Engineer: An aspartate in a loop, with an arginine right beside it, marks the site on our target, a truncated Mg2+ and Co2+ transporter protein from Lacticaseibacillus.

The target sequence is: MITCYQIQKQRNVQVATDDQANWIRVQSPLPQELQTLATKYGLPKTYVDAALDQHENARVEGLNPADDVPGLIVLRYPIEMTNEMGFRQFNTVPLTMILLADRVITVMDHPLQAFDDLAEQKLSPKPEEFALELLWRVLH

The starting nanobody is: EVQLVESGGGLVQAGGSLGLSCSASGLRVRYNIMGWYRQAPGKQREFVARITSGGTTNYADTVKGRFTISRDNAKNTVYLQMNSLKPEDTAVYYCSSEGRFRLRYWGQGTLVTVSS

This is the structural model for those sequences.
Amino acid sequence: MITCYQIQKQRNVQVATDDQANWIRVQSPLPQELQTLATKYGLPKTYVDAALDQHENARVEGLNPADDVPGLIVLRYPIEMTNEMGFRQFNTVPLTMILLADRVITVMDHPLQAFDDLAEQKLSPKPEEFALELLWRVLH
Amino acid sequence: EVQLVESGGGLVQAGGSLGLSCSASGLRVRYNIMGWYRQAPGKQREFVARITSGGTTNYADTVKGRFTISRDNAKNTVYLQMNSLKPEDTAVYYCSSEGRFRLRYWGQGTLVTVSS
């Protein structure tokens, strides 16, 4: 599922298309959904593979502004699950952020209430800044 | 090293058309905000047109409907098609890029002269 937001100084607005958005939120995507974005924005294959890999390690790539690739940040986010025996346990899932000059693409193959809440809260309208706010809030 | 190289400037009669090109190296136009600015003699540099990483375009009011910015991501090139040119469009035209963290580069400029 792809949800598009325009993060503005006073409020955040959900928008109809990724062209209008500075935050493209990809939650539990079908493979074609992510591939369509990757083709449109020229995302490196290794970034797409990382975003879909449930075992991907936390890492960063392309954060030097002079690099000619997008920025990549991969984190492990803890989730609470009920196992096959009916017990509660914590597992981790990857959260991937891809940074372009004017927008951020986030990918997580799991619902994330913290992002639902943040979409309703004041964020910096600058992509590099609100990406860090998203990271900070998730890691807290 | 980032380089932006403009070409296509020249002398054209009022009412005519001219196409500018900006060839980029050391960055990918598809990941950046690309734009055109111009500076007429004795004036400050002013915004002309911009294309975002998603392909959305914006124009200065003085050029809307006459100028078109476009890009070819495979050729790593940005274009400015200028139609219905006026003497007041006479300026040096600069290609620009804005990347992540507001990192900005400029081309050397190409002169466009519109004669009446």

Analyst: Structures and effects on binding are all computed, not measured, and reflect how a structure prediction model rates the interface. Residues are numbered sequentially along each chain, without an antibody scheme.

Engineer: The first step is the binder mutation L103→S, in CDR3. The leucine rests against the target's P65. What happens?

Analyst: Predicted affinity is about the same, so the starting design remains the running best. Serine only grazes P65, which suggests the leucine's packing adds little.

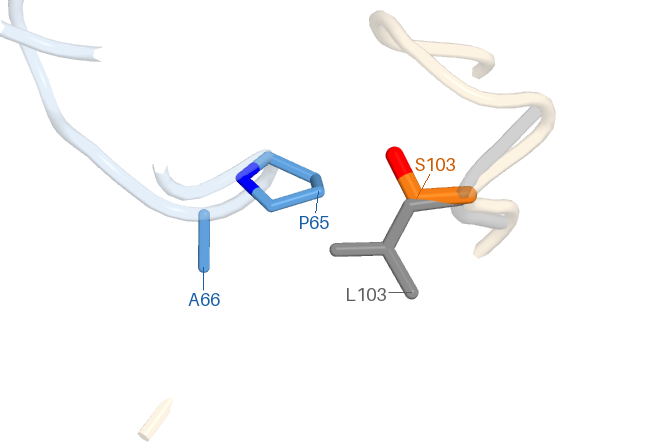
L103→S near the target's P65 and A66, with the old side chain gray, the new one orange and target residues blue. Here and below, any dashes link polar atoms that lie close in one sampled model; the text follows the consensus of the predictions, so the two can differ.

Engineer: What about S53→A, R102→E and L103→E together? S53, in CDR2, hydrogen-bonds to the target's D102 and R103, while the binder's R102 forms a salt bridge with target E128.

Analyst: That design is predicted to bind more weakly and is dropped. A53 loses the hydrogen bonds. E102 pairs with the target's K126 but sits near the like-charged E128, and E103 still lies against P65. Lost bonds and repulsion could both contribute.

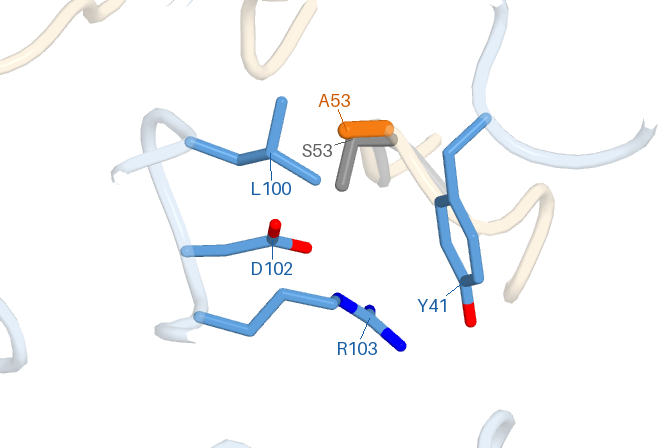
S53→A beside the target's Y41, D102 and R103.

Engineer: Next come Y31→V and R100→H. Y31, in CDR1, hydrogen-bonds to the target's G42 backbone and contacts D68, V69, P70 and L100. R100 bonds to the target backbone at G62, N64 and V69.

Analyst: The predicted loss is large, and neither is kept. The model cannot place the binder reliably. Shortening both well-connected side chains probably removes too much support, though their shares can't be separated.

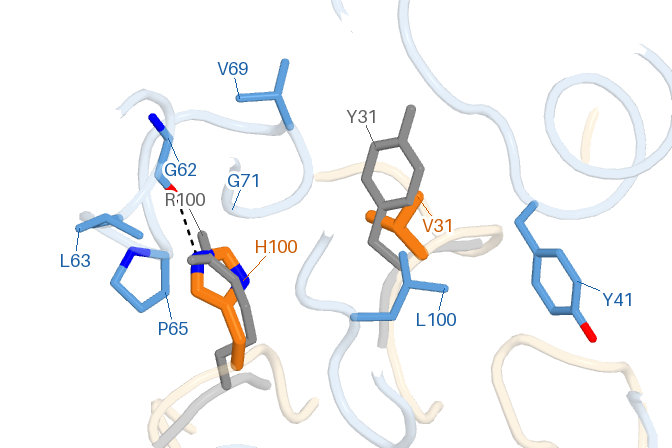
Y31→V and R100→H among the target's Y41, G62, V69 and L100.

Engineer: And G99→F alone? This CDR3 glycine just brushes the target's A101.

Analyst: Predicted affinity is far lower, so glycine stays. No dependable bound arrangement emerges. The ring may not fit, or the loop may need a backbone shape that glycine adopts more easily.

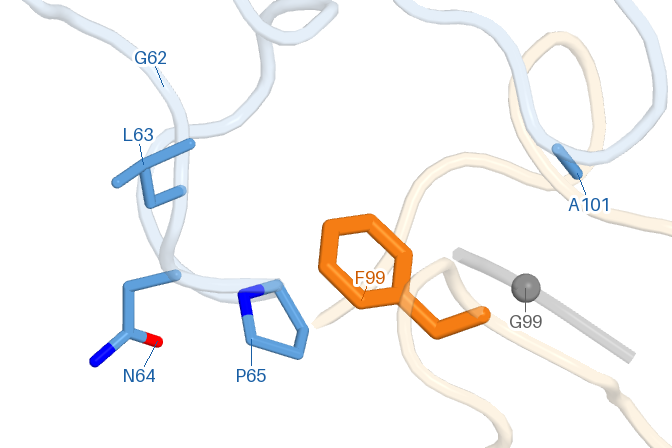
G99→F near the target's L63, P65 and A101.

Engineer: How do L103→E and R104→D fare? L103 meets the target's P65, and R104 has no lasting contact.

Analyst: They give a predicted loss and are set aside. E103 keeps the P65 contact and D104 finds no steady partner. Elsewhere, the binder's S53 loses its bond to target R103, F101 leaves P65, and R102 loses its bridge to E128. Added negative charge may suit this acidic site poorly.

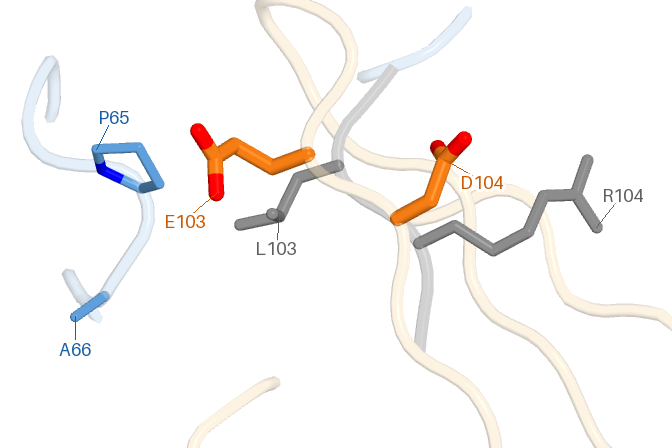
L103→E and R104→D with the target's P65 and A66.

Engineer: Now take R30→I, Y31→I and L103→E. R30 bonds to the target's T39 backbone and touches G42. Y31 bonds to G42 and, backbone to backbone, to A101, while L103 meets P65.

Analyst: This is predicted to bind more tightly and becomes the running best. I30 nestles against the target's Y41 and G42. I31 gives up the hydrogen bonds but still contacts D68, V69, P70 and L100, and E103 stays on P65. The binder's R28 picks up a bond to the G42 backbone. Nonpolar packing against Y41 may help, but this step cannot assign the credit.

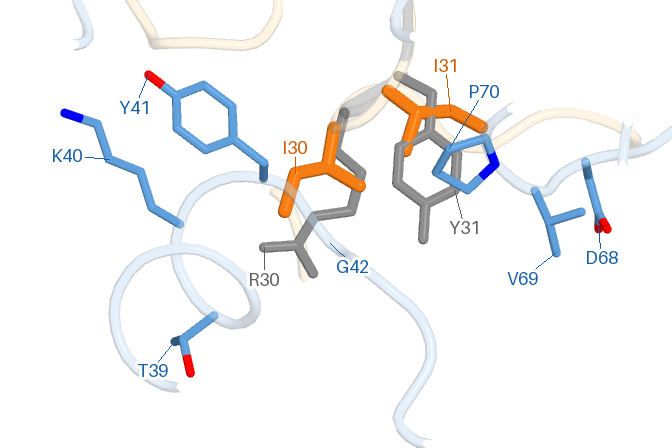
R30→I and Y31→I beside the target's Y41, G42, V69 and P70.

Engineer: What does I30→R do on its own, replacing the isoleucine against the target's Y41 and G42?

Analyst: It brings a large predicted loss, so I30 stays. Arginine touches both residues and regains the T39 bond, while the binder's R28 loses its bond to G42. This isolates position 30, where a compact nonpolar side chain appears to be worth more than the hydrogen bond.

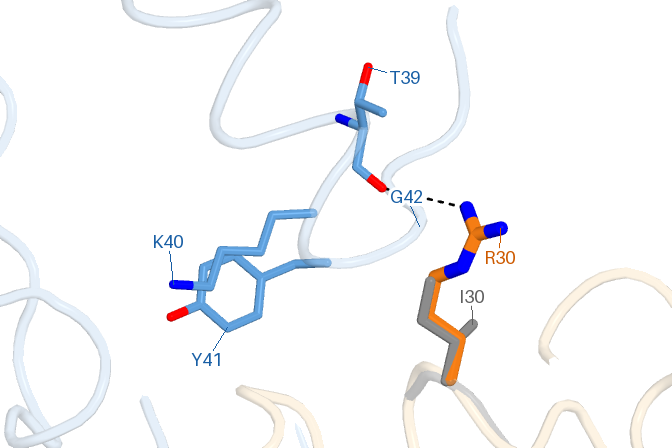
I30→R against the target's T39, K40, Y41 and G42.

Engineer: Consider I30→Y, R100→S and E103→L. On the target, I30 contacts Y41, E103 contacts P65, and R100 bonds to the backbone of G62, N64, D67 and V69.

Analyst: The variant is predicted to bind much more weakly and is discarded. Its position on the target is uncertain. Serine is probably too short to reach arginine's partners, though the other mutations may contribute.

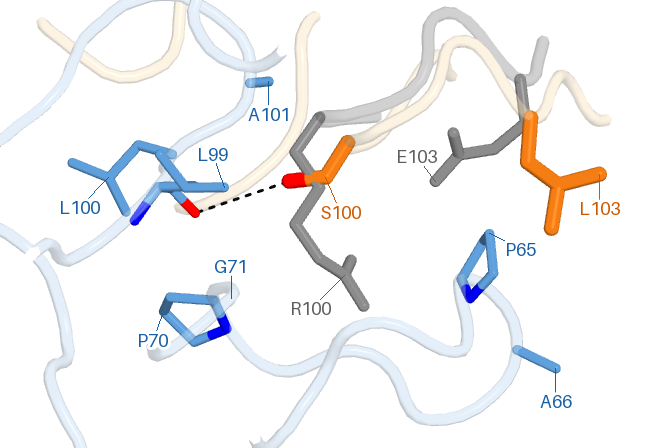
R100→S and E103→L near the target's P65, P70, L99 and L100.

Engineer: What of L27→F, T56→Y and R100→Q? L27 skims the target's D68, T56 bonds to its D19 backbone, and R100 holds those same loop bonds.

Analyst: Predicted affinity falls steeply, and the running best stands. There is no trustworthy structure to read. Glutamine lacks arginine's charge and reach toward backbone carbonyls, but either new ring could also interfere.

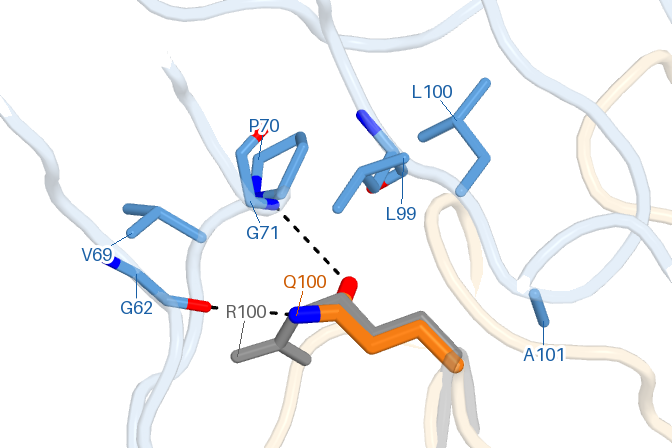
R100→Q with the target's G62, V69, L99 and L100.

Engineer: And T56→F with R102→L? They replace the binder's links to the target's D19 backbone and E128.

Analyst: The pair gives a large predicted loss and is not carried forward. The model settles on no convincing placement. Neither nonpolar side chain can make the original polar interaction, which is a plausible cause.

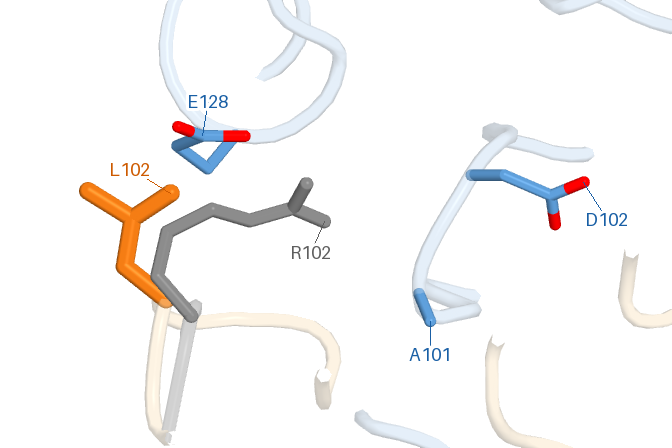
R102→L near the target's A101, D102 and E128.

Engineer: Next are N32→H and T52→L. N32 lightly touches the target's A101, and T52 hydrogen-bonds to its D102.

Analyst: Predicted affinity is higher, and both join the running best. H32 makes glancing contact with the target's D68 and A101, L52 leans on D102, and the binder's R28 gains a bond from its backbone to D68. CDR1 may sit better, but the contacts don't clearly explain the result.

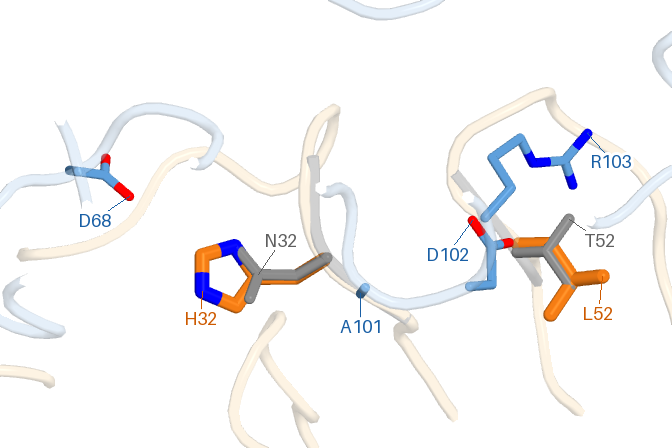
N32→H and T52→L beside the target's D68, A101 and D102.

Engineer: How about R28→K and I31→V? R28 engages the target's D68 through hydrogen bonds and a salt bridge, and I31 contacts its D68, V69, P70 and L100.

Analyst: The design is predicted to bind more weakly, so neither stays. K28 merely rests against D68, and V31 reaches only P70. Both mutations look conservative, but the site seems to need particular shapes as well as charge and hydrophobicity.

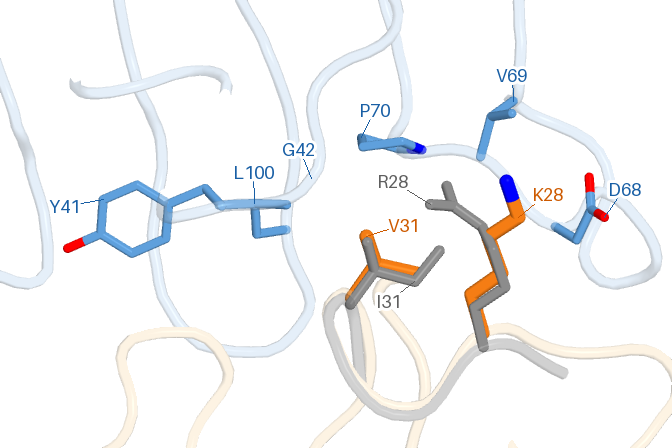
R28→K and I31→V with the target's D68, V69, P70 and L100.

Engineer: What does I30→R do with H32 and L52 present? I30 still lies against the target's Y41 and G42.

Analyst: It is a predicted loss, and isoleucine is retained. Arginine touches the same residues, so the contacts offer no explanation. Partly burying its charge may be the cost.

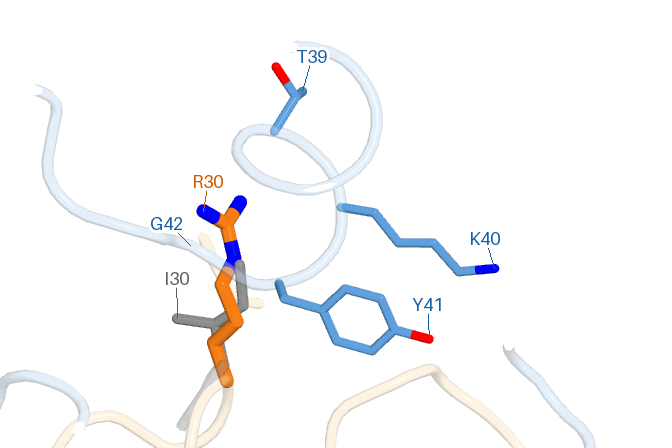
I30→R alongside the target's K40, Y41 and G42.

Engineer: And I30→T with R100→H, replacing the residues against the target's Y41 and along its backbone from G62 to V69?

Analyst: Predicted affinity is lower, leaving the running best unchanged. T30 hardly reaches the target's K40, Y41 and G42. H100 bonds to the G62 and G71 backbone and still contacts L99 and L100, but loses the bonds to N64, D67 and V69. Thinner packing and shorter reach could each matter.

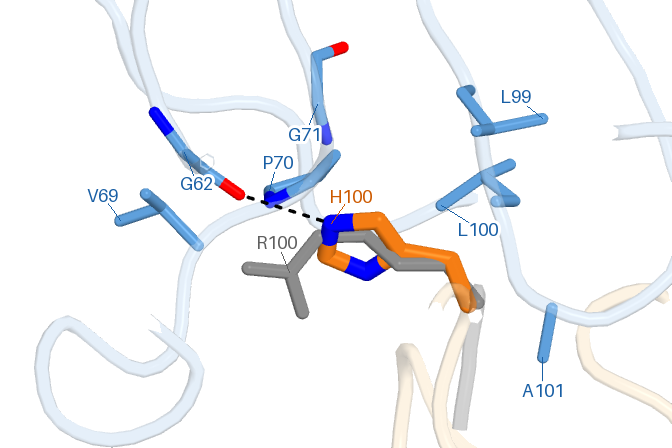
R100→H among the target's G62, V69, G71 and L100.

Engineer: What about I31→Y alone? The isoleucine contacts the target's D68, V69, P70 and L100.

Analyst: That is a predicted gain, and tyrosine enters the running best. Y31 gives up L100, keeps the other contacts and restores the bond to the target's G42 backbone. The binder's R28 gains a bond to the D67 backbone, although I30 leaves G42 and R100 loses N64 and P70. Tyrosine probably helps by combining packing with hydrogen bonding, so the earlier predicted gain may have come despite Y31→I.

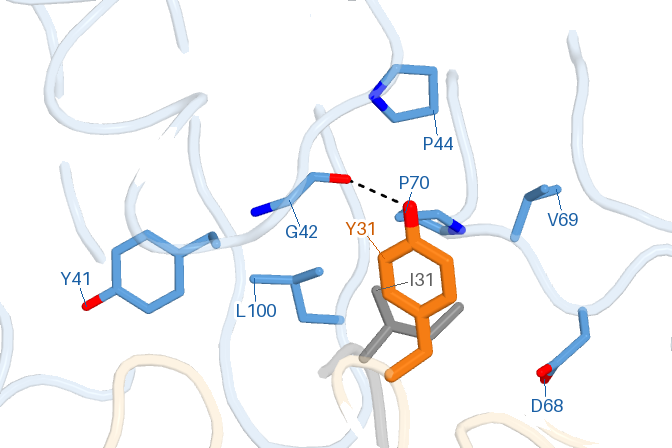
I31→Y beside the target's G42, D68, V69 and P70.

Engineer: Which design is best overall?

Analyst: That one, carrying R30→I, N32→H, T52→L and L103→E. It is predicted to bind far more tightly than the start, with a confidently modelled interface.

Its sequence is: EVQLVESGGGLVQAGGSLGLSCSASGLRVIYHIMGWYRQAPGKQREFVARILSGGTTNYADTVKGRFTISRDNAKNTVYLQMNSLKPEDTAVYYCSSEGRFRERYWGQGTLVTVSS

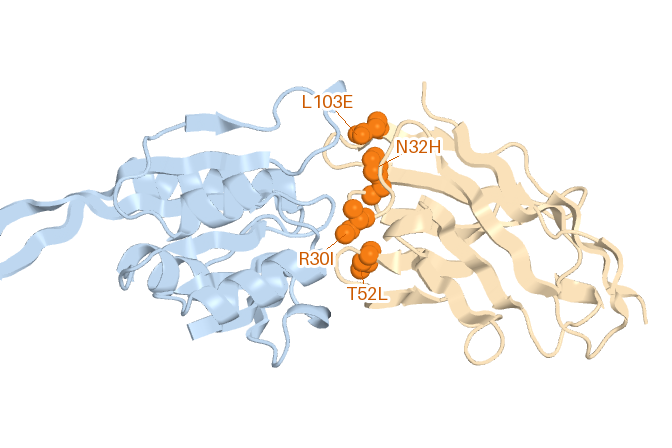
The whole final complex, with the target pale blue, the binder pale orange and side chains that differ from the start as orange spheres.

Engineer: So what does this target want from a binder?

Analyst: The predictions most clearly favor isoleucine at binder position 30 against the target's Y41, tyrosine at 31 reaching its G42 backbone, and glycine over a bulky ring at 99. Single mutations support each.

Combined mutations suggest keeping arginines at 28 for the target's D68, at 100 for its G62 and V69 backbone, and at 102 for its E128. They also favor small hydroxyl side chains at 53 and 56, facing the target's D102 and D19, and the binder's H32 and L52 as a pair, with H32 ending up bonded to D68. Binder position 103 appears tolerant. The predictions argue against arginine at 30, shortening 31 or 100, replacing the polar links at 56 and 102 with nonpolar groups, and accumulating acidic residues in CDR3.